# Reshaping a minibinder against a bacterial DUF1257 protein

The target was a bacterial DUF1257 domain-containing protein: MSHYSEVMIELTDEGCLVAALGRLGFKGKVEVHREAQPLYGYQGDVRAQKAHIIIRQQHVGRAANDLGFERQPDGKYRVWVSDYDQKYNKYNDAWMGRLKQAYGVEKARAEARKKGYRVSEQKLDDGRIRLVMRR

The starting design was an 83-residue minibinder: MEEIKLDIGGKISPKEFKEYLEEIKKYSDEEIKDFFKEYGFKNKEELIEKLKKDAKENGPLALIIFFIILIVLDIRYFGDKFR

A model of the two together, with the target as the first chain:
């Protein structure tokens, strides 16, 4: 049975985090809870960890465990990723980087819209995302 | 008439990192207090220390976080500087 590893992130905006997960292929597959809910392992076993934002194991990968984002008192999220999923389903540092990029895009778009900018976006050949904001 | 272009992702060069640190130093703690509250920093000095530490220890992915923070600062607080 694979154990959960804790990853702390400086992402605080729930809406942008959920939208970022949508960009990574989880659109319509993200649970959002007011109260933290238990995570479940591959065999349907309840784990000690809880989270407010959950991607259930059937969406995470083969033989996967639930992926959880638990809001902390300071507003930052603690990420619960099992060791198995980090290694075999590639929820590793590179994946975390893509999540952070997706969050940054969503956060920048949201902030720009608050300031009255129209935002266009282009994926660059090197994997960067270009935002052009006009008003 | 106004246009802002941002490229999100990739590495921040040492020159860009230094320039962003100098931009952060221009703010007073009061000017960006809502940012500190949102991201859980006590003051500008703690933010700068965290950014330097992340740049040293965590590589390009930490610099992505740093870049996101600076984009939010730039859009939220610099957007009114052009007038």
């Amino acid at each position: 049975m694979s154990h959960y590893s804790e990853v702390m992130i400086e992402l605080t905006d729930e809406g942008c985090l959920v939208a970022a997960l949508g960009r990574l292929g989880f659109k319509g597959k993200v649970e959002v809870h007011r109260e933290a809910q238990p995570l479940y392992g591959y065999q349907g076993d309840v784990r000690a960890q809880k989270a407010h934002i959950i991607i259930r194991q059937q969406h995470v990968g083969r033989a996967a465990n639930d992926l959880g984002f638990e809001r902390q008192p300071d507003g930052k999220y603690r990420v619960w990723v099992s060791d198995y999923d980090q290694k075999y389903n590639k929820y590793n540092d590179a994946w975390m980087g893509r999540l952070k990029q997706a969050y940054g895009v969503e956060k920048a778009r949201a902030e720009a819209r608050k300031k009255g900018y129209r935002v266009s976006e282009q994926k660059l050949d090197d994997g960067r995302i270009r935002l052009v904001m006009r008003r | 008439m106004e246009e802002i272009k941002l490229d999100i992702g990739g590495k921040i060069s040492p020159k860009e990192f230094k320039e962003y640190l100098e931009e952060i130093k221009k703010y007073s703690d009061e000017e960006i207090k809502d940012f500190f509250k949102e991201y859980g920093f006590k003051n500008k000095e703690e933010l700068i220390e965290k950014l330097k530490k992340d740049a040293k220890e965590n590589g390009p992915l930490a610099l992505i976080i740093f870049f996101i923070i600076l984009i939010v600062l730039d859009i939220r607080y610099f957007g009114d500087k052009f007038r």

The binder's first strand paired with the target's edge strand, forming backbone hydrogen bonds from I129 to R135, while its acidic side chains met target arginines. The binder's fourth helix lay against the target helix that runs through K100, G104 and E111. All structures and outcomes here are model-based predictions, and none has been tested experimentally.

## 1. I75->V

Binder I75 rested against target A108, E111 and M133. Shortening it with I75->V made predicted binding no different. V75 kept no lasting contact, but binder I71 reached target A108, perhaps compensating. The starting design remained the current lead.

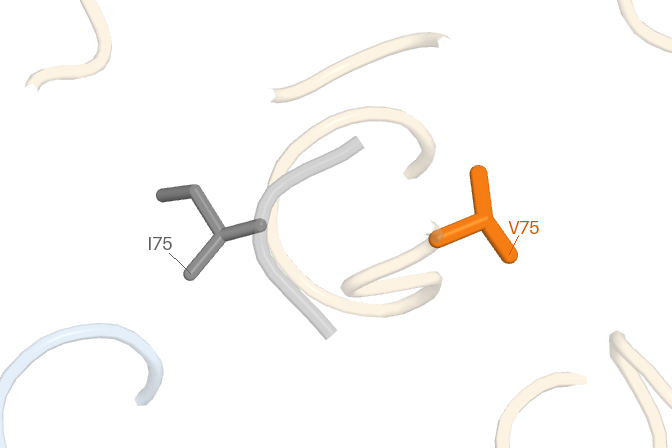
I75->V, with the old binder overlaid on the new pose, the old side chain gray and the new one orange; target residues, blue in these close-ups, are too distant to appear. Here and below, any dashes link polar atoms that lie close in one sampled model; the text counts only contacts that most of the models share.

## 2. E3->Q

Binder E3 touched target V132 and formed a salt bridge with R134. Relative to the current lead, E3->Q gave a predicted equivalent binder. The pose shifted, but Q3 kept both neighbors and hydrogen-bonded to R134, suggesting that the charge was dispensable.

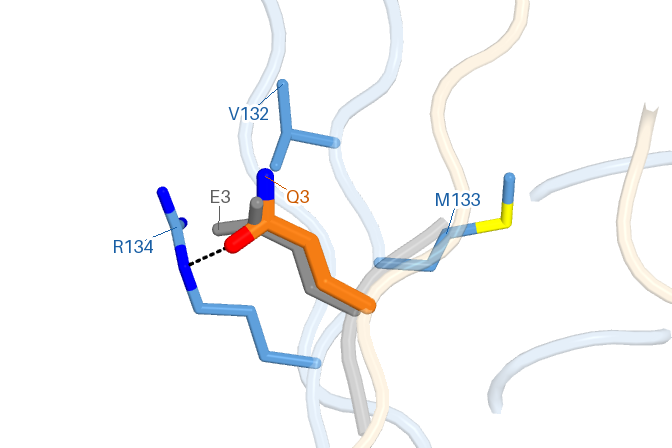
E3->Q beside target V132, M133 and R134.

## 3. E3->W

E3->W put a large aromatic in place of the same partner of target V132 and R134. In silico, affinity was essentially unaltered. W3 lay against R134 without the salt bridge or the V132 contact, so this position appeared tolerant. Neither replacement of E3 was kept.

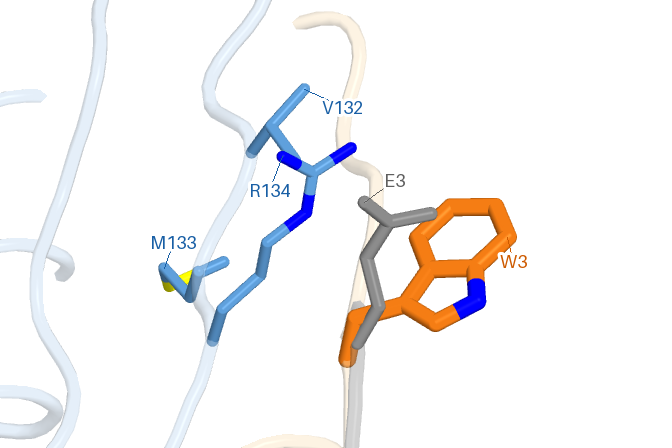
E3->W beside target V132, M133 and R134.

## 4. G10->D, E23->N and L61->F

Binder G10 only grazed target R128, L61 grazed K100, and E23 had no lasting target contact. Together, G10->D, E23->N and L61->F yielded a tighter predicted binder, which became the current lead.

Binder D10 now met target G97 and R98, and F61 covered D93, A94 and G97, while N23 remained uninvolved. An acid suits an arginine's surroundings, and a flat ring can lie over small helical residues. This added coverage probably helped, although no replacement was tested separately.

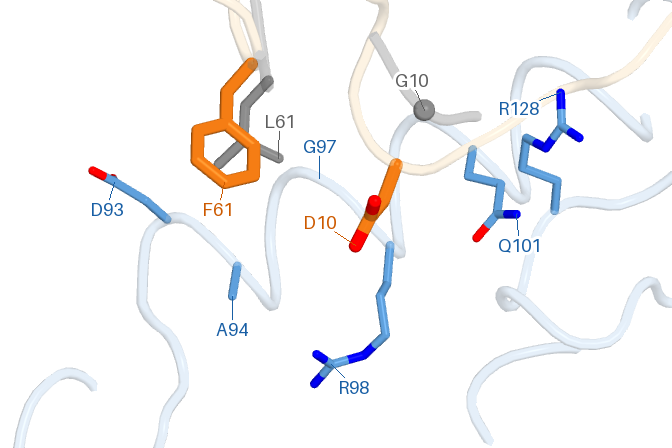
L61->F and G10->D near target D93, A94, G97 and R98.

## 5. L6->V

Binder L6 shared a backbone hydrogen bond with target L131 and leaned on M133. L6->V made predicted binding stronger, and this mutant became the current lead. V6 kept the bond and nestled against L131 itself, while binder I65 gained target Y103 and F66 gained target E10. Valine favors strands, and its compactness may have let both binder strand and helix settle better.

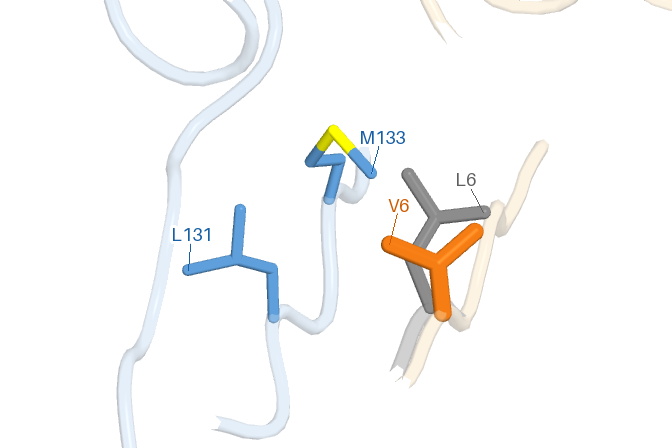
L6->V beside target L131 and M133.

## 6. V6->Y, G9->E and I75->W

Binder V6 sat against target L131, G9 brushed Q101 and R128, and I75 now touched A108, E111, A112 and M133. With V6->Y, G9->E and I75->W, the mutant was modelled as a far poorer binder than the current lead.

Y6 and E9 kept much the same neighbors, but W75 traded its contacts for a hydrogen bond to target Y117. The pose shifted, and binder I8 lost its hydrogen bond to target Q101. The added bulk may have crowded the interface.

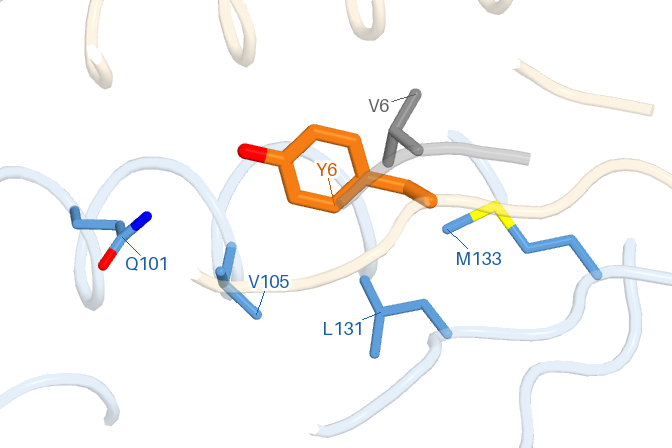
V6->Y near target Q101, V105, L131 and M133.

## 7. E2->V, V6->T and I68->Y

Binder E2 formed a salt bridge with target R135, V6 touched L131, and I68 lay against G104 and K107. In silico, E2->V, V6->T and I68->Y lowered affinity. The strand's backbone bonds survived at both replaced positions, but V2 lost the bridge and touched target Y117, T6 lost the packing against L131, and Y68 spread over K100, Y103 and G104. Any of these could have contributed.

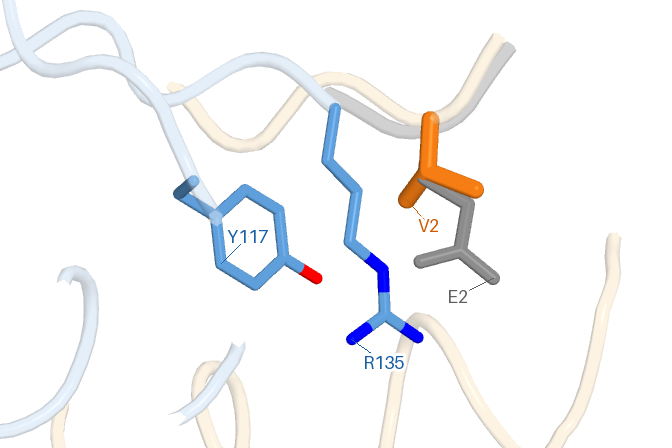
E2->V beside target Y117 and R135.

## 8. V6->E, F66->Y and F78->L

Binder V6 contacted target L131, F66 contacted target E10, and F78 skimmed Y117. Applying V6->E, F66->Y and F78->L yielded a looser predicted binder. E6 turned toward target M133, Y66 scarcely reached E10, and L78 lost touch. Placing a charge among hydrophobic side chains was one plausible cost.

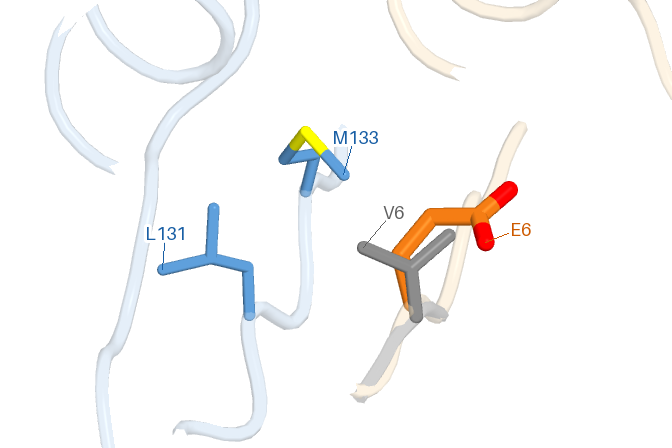
V6->E beside target L131 and M133.

## 9. V6->L, I65->G and V72->S

Binder V6 adjoined target L131, I65 covered target E10, L11 and Y103, and V72 met K107 and E111. V6->L, I65->G and V72->S made predicted binding much weaker. L6 returned to target M133, G65 had only glancing contacts, and S72 kept just K107. Besides undoing the valine's gain, this mutant removed hydrophobic surface and put a flexible glycine in a helix, both likely penalties.

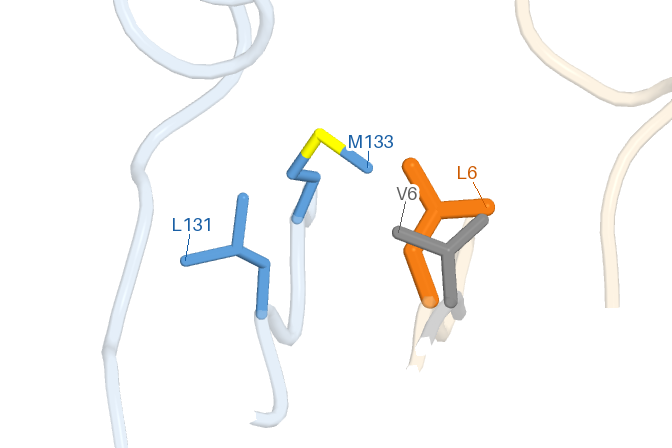
V6->L beside target L131 and M133.

## 10. I68->Y

I68->Y alone replaced the binder residue resting on target G104 and K107. Relative to the current lead, it gave a much poorer predicted binder. Y68 reached toward target E10, L11 and Y103, hydrogen-bonding to the E10 backbone, while binder D10 lost target R98 and F61 lost A94. The ring probably fitted badly where the helices approach closely, and the new bond did not compensate.

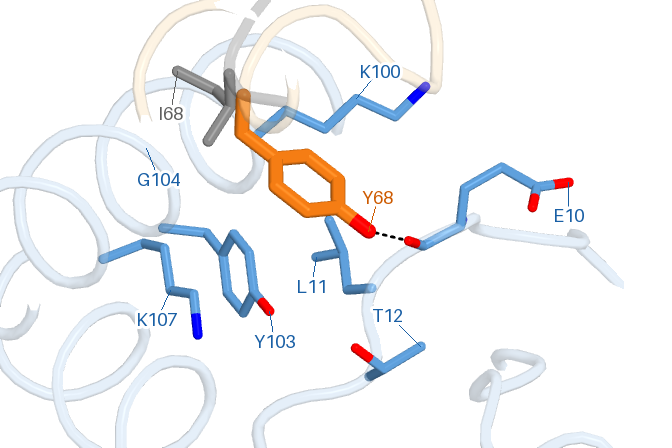
I68->Y among target E10, L11, Y103, G104 and K107.

## 11. V6->Y, I8->L and D10->Q

Binder V6 touched target L131, I8 touched Q101 and V105, and D10 touched G97 and R98. In silico, V6->Y, I8->L and D10->Q reduced affinity. Y6 met target M133, L8 moved onto G104 and L131 while keeping V105, and Q10 added Q101. However, binder I4 lost target M133 and F61 lost A94. Larger or differently branched strand residues may have disturbed the fit.

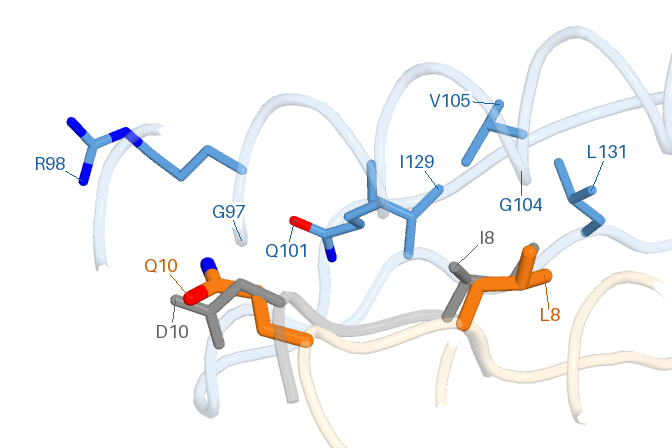
I8->L and D10->Q near target G97, R98, Q101, V105 and L131.

## 12. R76->M

Binder R76 formed a salt bridge with target E111 and touched K115, though it also lay near the like-charged K107. R76->M yielded a far looser predicted binder. M76 retained only K115. The bridge to E111 was apparently worth more than any relief from repulsion.

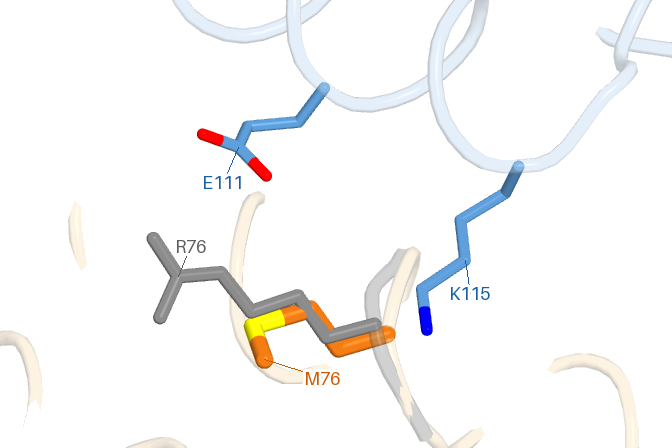
R76->M beside target E111 and K115.

## 13. I68->F

I68->F placed a purely hydrophobic ring where the binder's isoleucine met target G104 and K107. It made predicted binding much weaker. F68 touched target L11, K100, Y103 and G104, but binder D10 again lost target R98 and F61 lost A94. This suggested that tyrosine's problem had been its shape more than its hydroxyl.

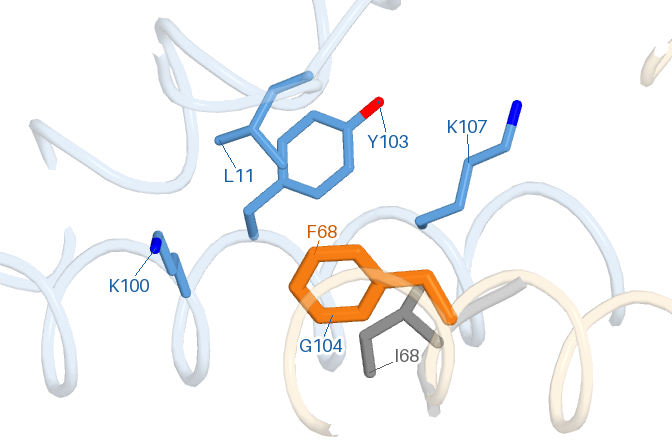
I68->F among target L11, K100, Y103, G104 and K107.

## 14. I68->E

I68->E brought an acid to the same spot beside target G104 and K107. The mutant was modelled as a far poorer binder than the current lead. E68 hydrogen-bonded to target T12 and Y103 and kept K107, but left G104. Like the aromatics, it presumably could not reproduce isoleucine's snug fit, and partly burying a charge may have added a cost.

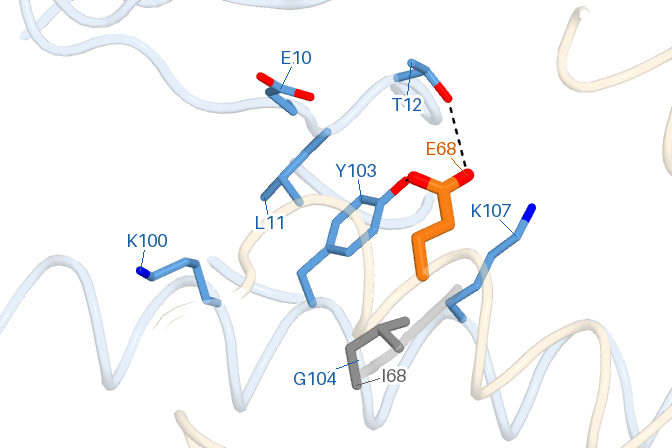
I68->E among target T12, Y103, G104 and K107.

## 15. K5->L, D10->V and R76->Y

Binder K5 lay along target R130 and V132, D10 met G97 and R98, and R76 bridged to E111. In silico, K5->L, D10->V and R76->Y lowered affinity. L5 and V10 kept their neighbors, with V10 adding target Q101, and Y76 hydrogen-bonded to E111. A neutral bond may have been an incomplete substitute for the salt bridge, though losing the acid near R98 could also have mattered.

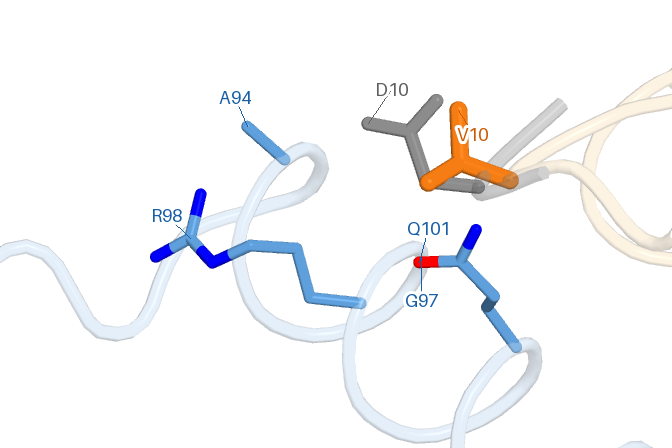
D10->V near target A94, G97, R98 and Q101.

## 16. E2->R, I68->L and F78->Y

Binder E2 paired with target R135, I68 sat on G104 and K107, and F78 brushed Y117. E2->R, I68->L and F78->Y yielded a much looser predicted binder. R2 set a positive charge beside R135, L68 added target Y103, and Y78 stayed peripheral. Turning attraction into repulsion was a likely cause, but leucine's different branching could have shared the blame.

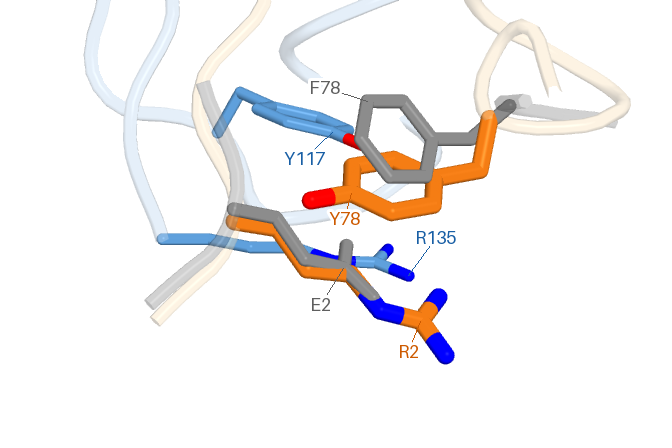
E2->R and F78->Y near target Y117 and R135.

## 17. I64->T, I68->V and F78->L

Binder I64 leaned on target K100, I68 on G104 and K107, and F78 lightly on Y117. I64->T, I68->V and F78->L made predicted binding weaker. V68 kept its partners, but T64 and L78 had no lasting target contacts. Smaller side chains probably left the interface underfilled.

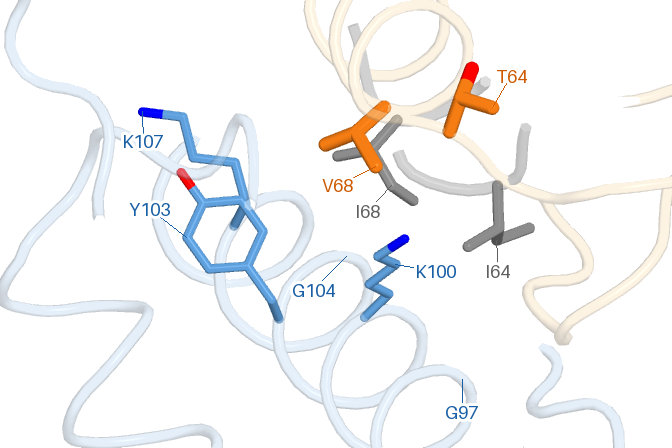
I68->V and I64->T near target K100, Y103, G104 and K107.

## 18. D7->W

Binder D7 touched target L124 and formed salt bridges with R128 and R130. Relative to the current lead, D7->W gave a predicted equivalent binder and was not kept. W7 lay against both arginines, so contact between its ring and their cationic groups may have offset the lost bridges.

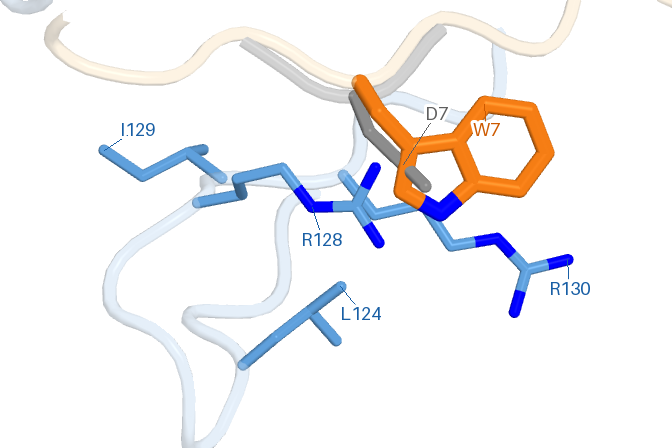
D7->W beside target L124, R128 and R130.

## 19. I4->W, A62->Q and I75->V

Binder I4 contacted target Y117 and M133, A62 grazed K100, and I75 touched A108, E111, A112 and M133. In silico, I4->W, A62->Q and I75->V sharply lowered affinity. W4 added a hydrogen bond to Y117, Q62 made no lasting contact, and V75 lost A108. Since I75->V had been neutral in the starting design, suspicion fell more on the bulky W4 or on Q62, though the contacts did not settle the matter.

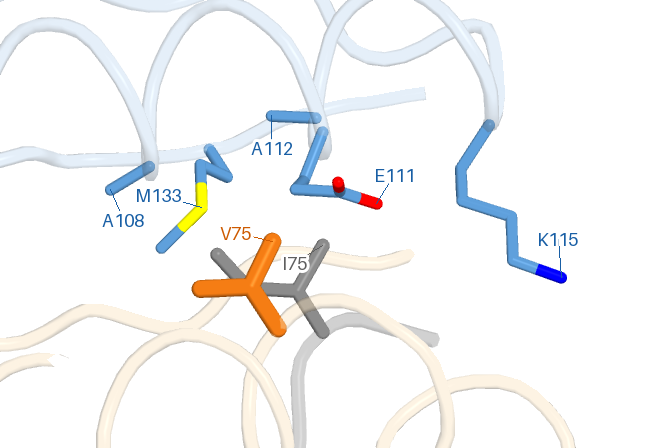
I75->V beside target A108, E111, A112 and M133.

## What the target wants from a binder

The best design was mutant 5, carrying L6->V, G10->D, E23->N and L61->F: MEEIKVDIGDKISPKEFKEYLENIKKYSDEEIKDFFKEYGFKNKEELIEKLKKDAKENGPFALIIFFIILIVLDIRYFGDKFR

It was predicted to bind far better than the starting design, with a confidently modelled interface.

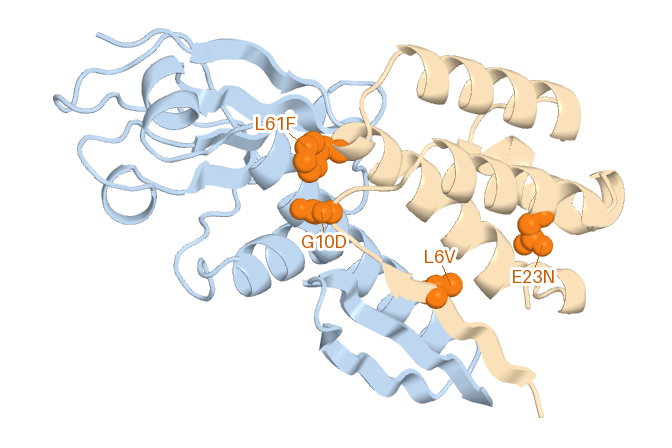
The final complex, with the target pale blue, the binder pale orange and side chains that differ from the start as orange spheres.

The predictions favored a binder strand paired with target I129 through R135, bearing compact, branched hydrophobic side chains at I4, V6 and I8. The evidence was clearest for valine at position 6. Binder positions 3 and 7 accepted either an acid or tryptophan against the target's arginines, while an acid looked preferable at position 2, beside R135.

On the binder's helix, the predictions favored isoleucine at position 68 against target G104, and arginine at 76 against E111. Evidence from combined replacements also supported hydrophobic residues at 64, 65, 72 and 75, and binder D10 and F61 covering the target around G97.

The clearest things to avoid were an aromatic or acid at binder position 68 and loss of the salt bridge at 76. Bulky rings at 4, 6 or 75, glycine at 65 and a positive charge at 2 appeared only in combined mutants predicted to bind less well, and so also warrant caution.